Q: What chemical problem does this site pose?

A: The target, a helix-turn-helix domain-containing protein, offers a mostly helical surface where aromatic rings lie among acidic, basic and amide side chains. The binder, a nanobody, must cover the greasy parts without leaving buried polar groups short of partners. Every structure and every verdict on binding here is computed, not measured.

Q: The target sequence is: MEYKDDDYLTTQQVAEKFSIHAQTVYRRRKAMELFPQFKSGIFMNGRRFRYKEIRDFMQFVNTPEYKQELKKRQSVIK

The starting nanobody is: QVQLQESGGGLVQAGGSLRLSCAASGSVSREQIWGWYRQAPGKQREFVAISLISTPVLAGSVKGRFTISRDNAKNTVYLQMNSLEPEDTAVYYCNVLIGGVQYWGQGTQVTVSA

The predicted pose of the binder on its target:
Amino acid sequence: MEYKDDDYLTTQQVAEKFSIHAQTVYRRRKAMELFPQFKSGIFMNGRRFRYKEIRDFMQFVNTPEYKQELKKRQSVIK
Amino acid sequence: QVQLQESGGGLVQAGGSLRLSCAASGSVSREQIWGWYRQAPGKQREFVAISLISTPVLAGSVKGRFTISRDNAKNTVYLQMNSLEPEDTAVYYCNVLIGGVQYWGQGTQVTVSA
Repeated sequence: MEYKDDDYLTTQQVAEKFSIHAQTVYRRRKAMELFPQFKSGIFMNGRRFRYKEIRDFMQFVNTPEYKQELKKRQSVIK
Repeated sequence: QVQLQESGGGLVQAGGSLRLSCAASGSVSREQIWGWYRQAPGKQREFVAISLISTPVLAGSVKGRFTISRDNAKNTVYLQMNSLEPEDTAVYYCNVLIGGVQYWGQGTQVTVSA
């Protein structure tokens, strides 16, 4: 399925687009909430995702910086 | 193989601004990730900014002062550095992640005087 930047996706559409389980989508959503530029793409209390933010977040998780940045933001909360 | 060349470094007073550029020798697709890193003497290289397809991610220490942008037609990424502090003094490196492989530039020196 090809999506445009401003398309809004359900959890199932995200799971299908990125070939991941719904449980993984939930974990990605929780991580996105720690990054304001990605949190801005989460709508309806996590029932909808703007495509450009979730696409870019799925790209970000594949970088070495992701784990370091996630850890920093998690340590501020805990 | 891609080769990266940084430019725009130099000496600037605290509070000043600089704009770094990094040009790639070959085409870089819009899906590929650009980054800026820096290394001060005696310190580990640290993340400064990355540009995803449309979304930047900035290190906490530079958020609000630095901006990353890219021009895909020119195969170039930019780092706009505002409100510079002496602690920003470092060699700045650009990077592209292609197929899981990181390609690095040679670096450009940025020196911020008090």

How do they meet?

A: With each chain numbered sequentially, not by an antibody scheme, the binder's CDR2 loop lies against target Gln37, Phe38, Arg55, Asp56, Gln59 and Phe60. CDR1 also reaches Gln59, while the binder's framework residues Tyr37 and Phe47 meet target Glu65. All edits are to the binder, and each step is compared with the reference, the best design so far.

Q: What comes of Ile33Thr in CDR1, with Leu52Ile and Ser54His in CDR2?

A: Predicted affinity falls sharply. Thr33 gains a hydrogen bond to target Gln59, but Ile52 loses target Phe38, and His54 gives up serine's hydrogen bonds to target Arg55 and Asp56. The binder's Ile53 also loses its backbone bond to Gln59. The new bond apparently cannot offset these losses.

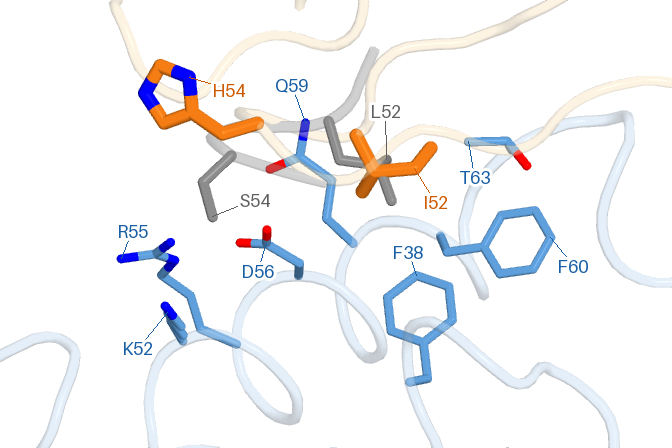
Leu52Ile and Ser54His near target Phe38, Arg55, Asp56 and Gln59, with old side chains gray, new ones orange and target residues blue. In every panel, a dashed line is a polar contact in that particular model; the discussion ignores those that don't recur across predictions.

Q: And Leu52Tyr with Thr55Ile?

A: The pair is predicted to be strongly deleterious, and the complex cannot be modelled reliably. Leu52 normally nestles among target Phe38, Asp56, Gln59 and Phe60, where tyrosine may be too bulky. Isoleucine also lacks the hydroxyl that Thr55 offers Asp56.

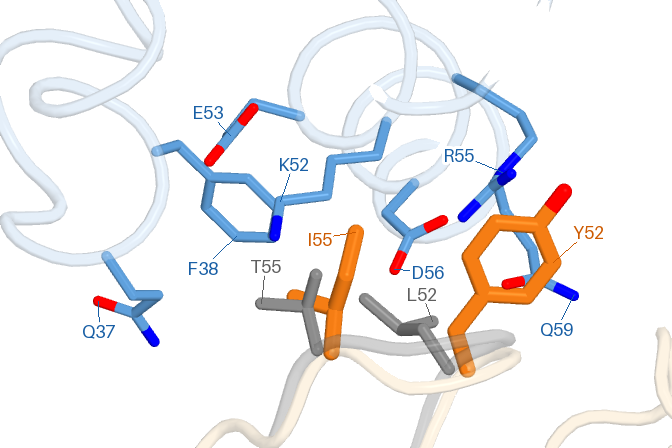
Leu52Tyr and Thr55Ile overlaid on the reference pose, near target Gln37, Phe38 and Asp56.

Q: What about Ile53Leu, plus Leu97Trp in CDR3?

A: This comes out behind in the prediction. Leu53 still touches target Arg55 but loses both packing and a backbone hydrogen bond with target Gln59, which may be the cost. Trp97 reaches target Pro64, and the binder's Arg30 no longer sits near the like-charged Arg55, yet these do not compensate.

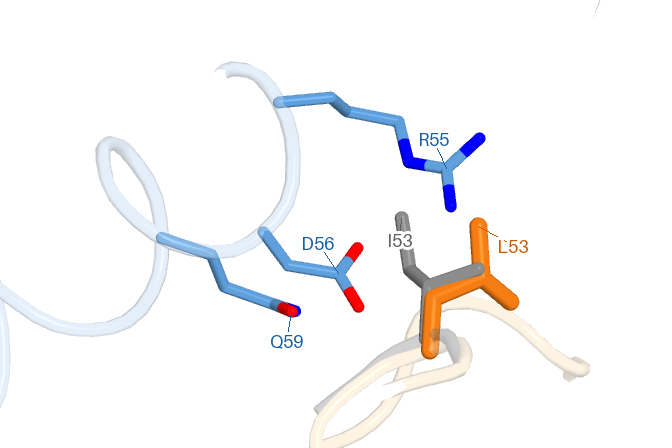
Ile53Leu beside target Arg55, Asp56 and Gln59.

Q: How do Gln32Tyr, Ser54Val and Thr55Glu fare?

A: Predicted affinity decreases greatly, with no dependable placement of the binder. Gln32 only grazes target Gln59, so the CDR2 edits are likelier causes: both remove hydroxyls bonded to target Asp56, and Glu55 would bring a negative charge beside it.

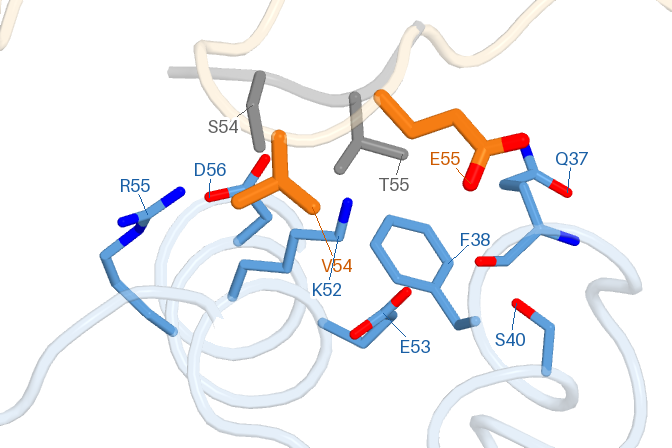
Ser54Val and Thr55Glu overlaid on the reference pose, near target Arg55 and Asp56.

Q: Suppose the edits are Ile33Leu, Ser54Leu and Pro56Thr.

A: Predicted affinity falls. Leu33 still lies against target Gln59, and Thr56 keeps the backbone bond to target Gln37. Leu54 touches target Asp5 and Lys52 but cannot make serine's side-chain hydrogen bonds, and binder Ile53 loses its bond to Gln59. Trading polar bonds for packing seems unfavorable here.

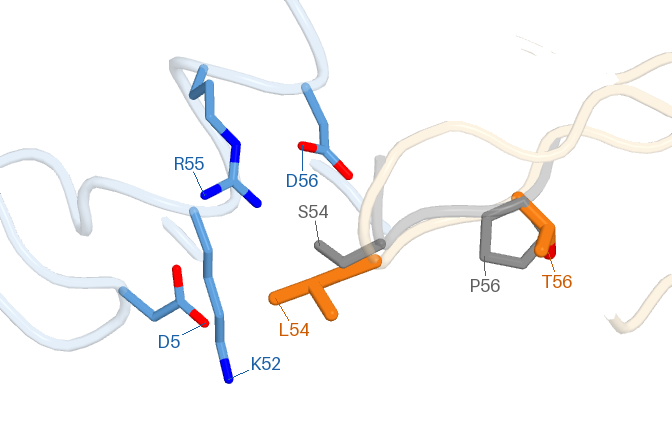
Ser54Leu and Pro56Thr, with target Asp5, Lys52, Arg55 and Asp56.

Q: What follows from Ile33Phe, Leu52Phe and Thr55Asp?

A: The variant comes out far behind in the prediction, its binding geometry uncertain. Rings replace aliphatic side chains that fit against target Gln59, and Asp55 would face the like-charged target Asp56. Crowding and repulsion are both plausible.

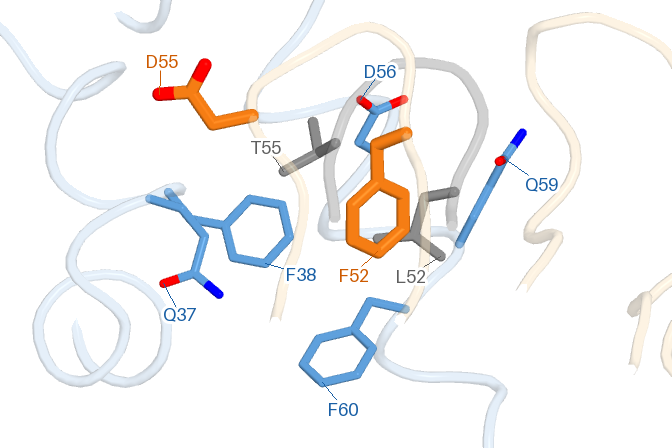
Leu52Phe and Thr55Asp with target Phe38, Asp56, Gln59 and Phe60.

Q: And Ile53Asn, Ser54Glu and Pro56Ala, all in CDR2?

A: Predicted affinity decreases steeply. Glu54 loses serine's side-chain bonds and approaches target Asp5, which probably repels it. Asn53 loses contact with target Gln59, and binder Glu31 loses its backbone bond to the same residue. Ala56 preserves the backbone link to target Gln37.

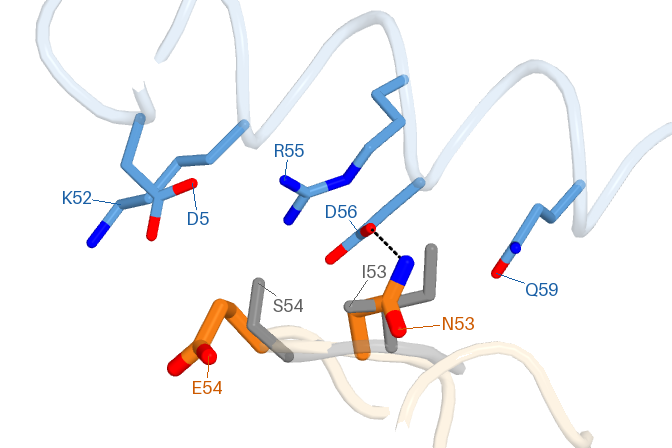
Ser54Glu and Ile53Asn near target Asp5, Arg55 and Gln59.

Q: What do Ser54Lys and Thr55Ala do?

A: Together they are predicted to be highly deleterious, leaving no trustworthy model of the complex. Both hydroxyls serving target Asp56 disappear. Lysine might pair with that acid, but would also lie near target Lys52 and Arg55, while alanine offers target Phe38 little surface.

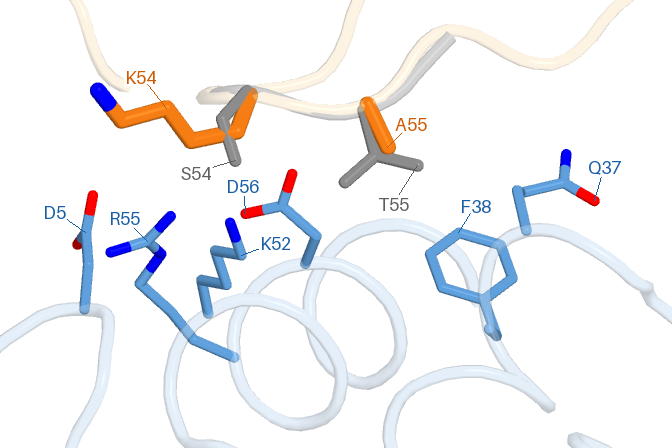
Thr55Ala and Ser54Lys with target Phe38, Lys52, Arg55 and Asp56.

Q: How about Glu31Ser in CDR1 with Ile53Thr?

A: Predicted affinity rises, and this becomes the reference. Ser31 keeps the backbone bond to target Gln59. Thr53, branched like isoleucine, retains contact with target Arg55 and its own backbone bond to Gln59, while adding a side-chain hydrogen bond to that amide. This may explain the gain, though the edits are not separated.

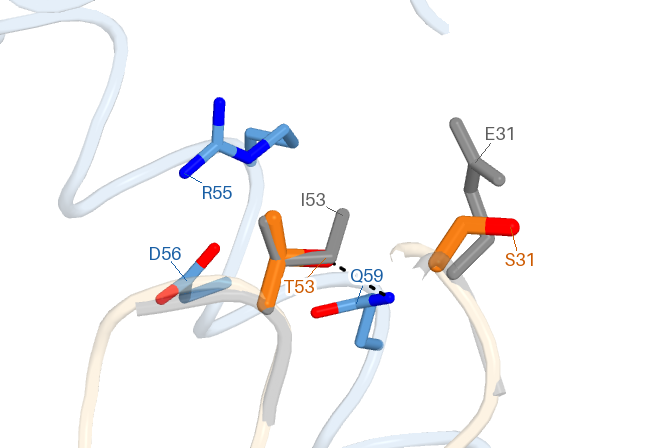
Ile53Thr and Glu31Ser near target Arg55, Asp56 and Gln59.

Q: What happens with Ile33Pro, Ile50Val and Thr55Val?

A: The trio comes out ahead in the prediction and is carried forward. Val55 gives up the hydroxyl bond to target Asp56 but keeps the backbone bond and its packing against target Gln37 and Phe38, so shape may matter more than the hydroxyl. Val50 meets target Phe60 instead of Glu65, a more natural partner for a hydrocarbon. Pro33 leaves target Gln59 but stays against Thr63.

Elsewhere, binder Thr53 and Leu58 gain backbone bonds to target Asp56 and Arg73 respectively, and binder Gln102 reaches target Pro64, while Ser31 loses its bond. The credit cannot be divided among the edits.

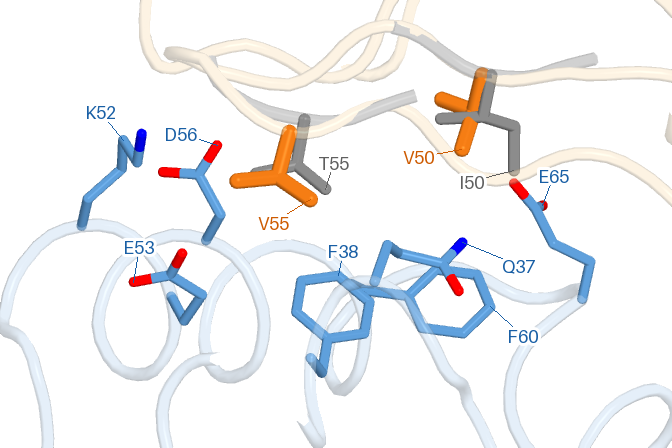
Thr55Val and Ile50Val with target Phe38, Asp56, Phe60 and Glu65.

Q: What of Leu52Val, Val57Arg and Leu97Arg?

A: Predicted affinity falls a long way, and the binder's position is unresolved. Valine shortens the side chain that reaches target Phe60. Arginines replace hydrophobic contacts, Val57's with target Phe35, Phe38 and Phe60, and Leu97's with target Thr63 and Pro64. Burying charge there is probably costly.

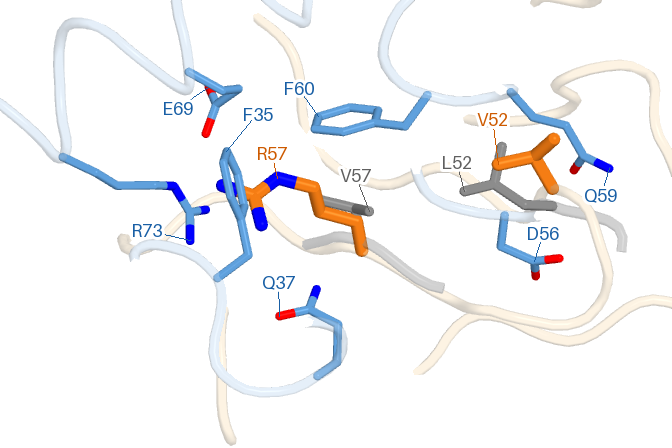
Val57Arg and Leu52Val overlaid on the reference pose, near target Phe35, Gln59 and Phe60.

Q: And Leu52Phe, Ser54Gly and Leu58Tyr?

A: These are predicted to be severely deleterious, and no convincing arrangement emerges. Phenylalanine may fit poorly in leucine's place, while glycine removes the hydroxyl bonded to target Arg55. Leu58 binds target Arg73 through its backbone, so tyrosine's part is unclear.

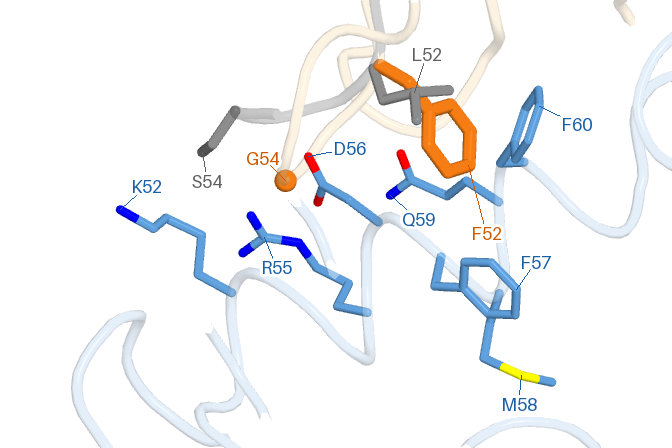
Leu52Phe and Ser54Gly overlaid on the reference pose, near target Arg55, Asp56 and Phe60.

Q: What is the outcome of Leu52Glu, Leu97Met and Gln102Asn?

A: A large decrease in predicted affinity, without a reliable pose. Glu52 would put an acid between target Asp56 and Phe60, inviting repulsion and giving up hydrophobic contact. The milder CDR3 edits could also disturb packing against target Pro64.

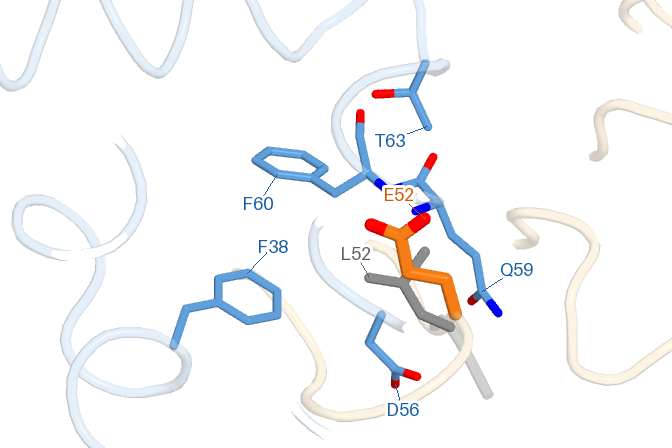
Leu52Glu overlaid on the reference pose, among target Phe38, Asp56, Gln59 and Phe60.

Q: What if Ser31Glu and Thr53Ile restore starting residues, alongside Val55Lys?

A: The design comes out far behind in the prediction. Lys55 forms a salt bridge with target Glu53 but loses target Gln37. Ile53 forfeits the side-chain bond to target Gln59 and the backbone bond to target Asp56, although Glu31 regains its backbone bond to Gln59. The salt bridge may not repay the cost of drawing lysine out of water.

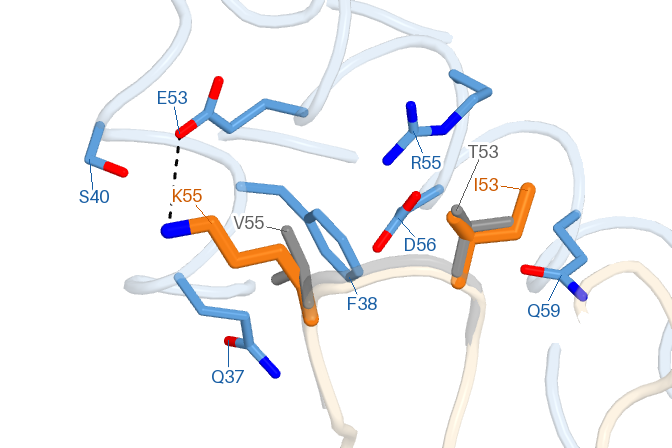
Val55Lys and Thr53Ile with target Gln37, Glu53, Asp56 and Gln59.

Q: How do Leu52Ile and Ser54His fare on this reference?

A: Predicted affinity again falls sharply, and now the pose is uncertain too. Isoleucine branches earlier than leucine and may fit worse against target Gln59 and Phe60, while histidine may be too large to copy serine's bond to target Arg55. The pair is unfavorable even without Ile33Thr.

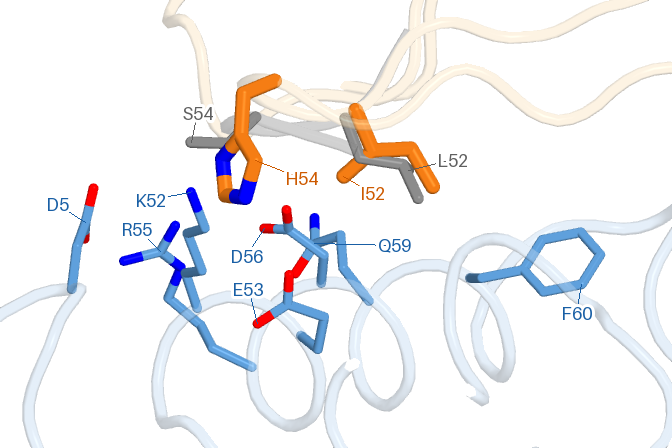
Leu52Ile and Ser54His with target Arg55, Asp56, Gln59 and Phe60.

Q: What about Pro56Thr with Gln102Lys?

A: Predicted affinity increases, and both edits enter the reference. Lys102 keeps the contact with target Pro64 and adds a salt bridge to target Glu65, the likeliest source of the gain. Thr56 makes the same backbone bond to target Gln37 as proline. Its own effect is not isolated, since it also appeared in an earlier losing step.

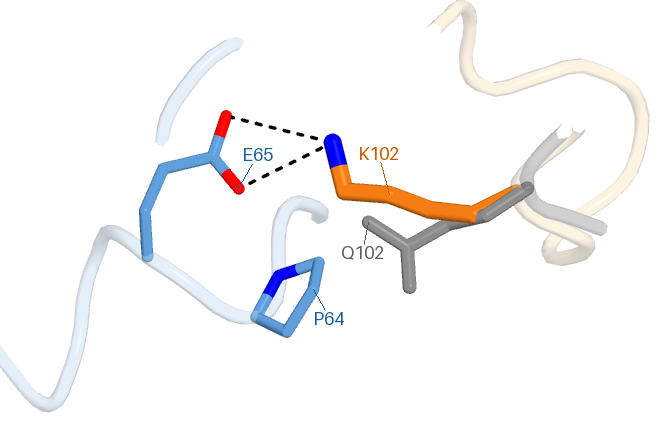
Gln102Lys beside target Pro64 and Glu65.

Q: And Thr56Leu with Leu58Asn?

A: They are predicted to be strongly deleterious. Leu56 keeps the backbone bond to target Gln37. Asn58 makes one to target Arg73, which Leu58 only brushes in this reference, and binder Gly60 gains one to target Glu69. These contacts do not explain the loss.

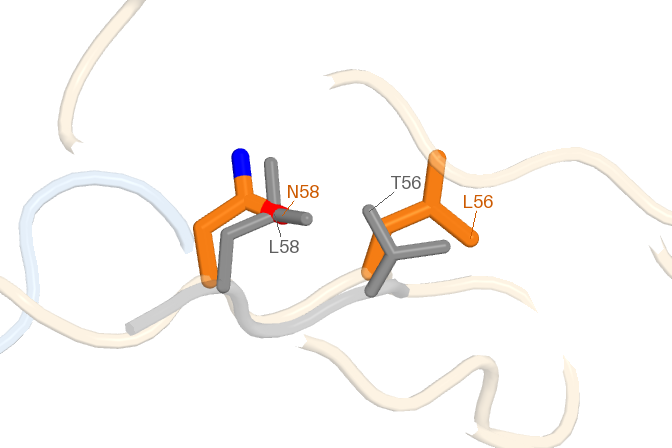
Leu58Asn and Thr56Leu, with no target residue near enough to be drawn.

Q: What do Pro33Val and Val55Ser bring?

A: Predicted affinity decreases greatly. Ser55 hydrogen-bonds to target Asp56 but loses target Gln37, and Val33 shifts from target Thr63 to Gln59. Binder Ser31 and Ser54 gain hydrogen bonds, while Thr53 loses its backbone bond to Asp56 and Leu97 leaves Thr63. The added polar bonds seem not to replace the lost fit.

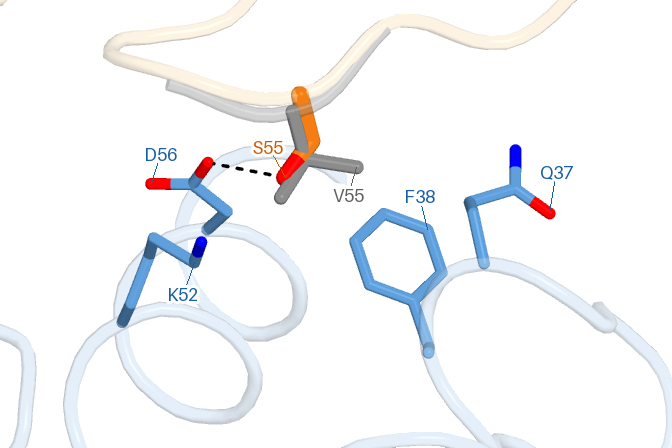
Val55Ser with target Gln37, Phe38, Lys52 and Asp56.

Q: Which design is best overall?

A: The one carrying Glu31Ser, Ile33Pro, Ile50Val, Ile53Thr, Thr55Val, Pro56Thr and Gln102Lys. It comes out far ahead of the start in the prediction, with a confidently modelled interface.

Its sequence is: QVQLQESGGGLVQAGGSLRLSCAASGSVSRSQPWGWYRQAPGKQREFVAVSLTSVTVLAGSVKGRFTISRDNAKNTVYLQMNSLEPEDTAVYYCNVLIGGVKYWGQGTQVTVSA

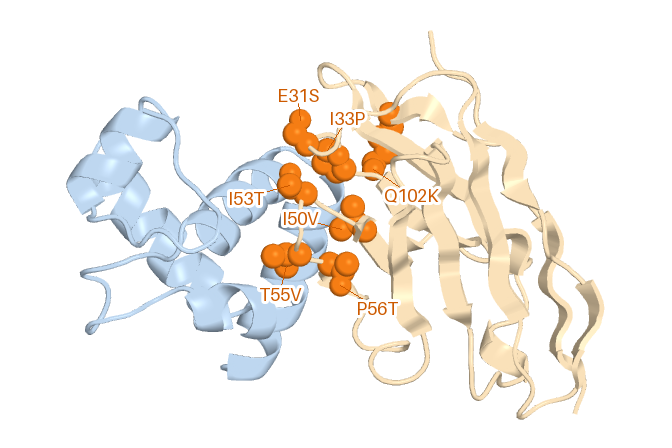
The whole final complex, target pale blue and binder pale orange, with side chains that differ from the start as orange spheres.

Q: What does this target want from a binder?

A: The predictions favor a closely fitted CDR2. Binder Val50, Leu52 and Val57 supply aliphatic cover for target Phe60, the latter two also for Phe38. Small hydroxyl side chains suit positions 53 and 54, bonding to target Gln59 and Arg55 respectively. Position 55 favors a compact branched residue, valine or threonine, against target Gln37 and Phe38. Backbone bonds to target Gln37, Asp56 and Gln59 hold the loop.

Around it, binder Pro33 and Leu97 cover target Thr63, while Tyr37, Phe47 and a positive charge at 102 engage target Glu65.

The predictions argue against replacing binder Leu52 or Ser54, since every such variant falls behind, and against charges at binder positions 52, 54, 55 and 57. Because the edits come in groups, these preferences are inferences from recurring patterns and modelled contacts.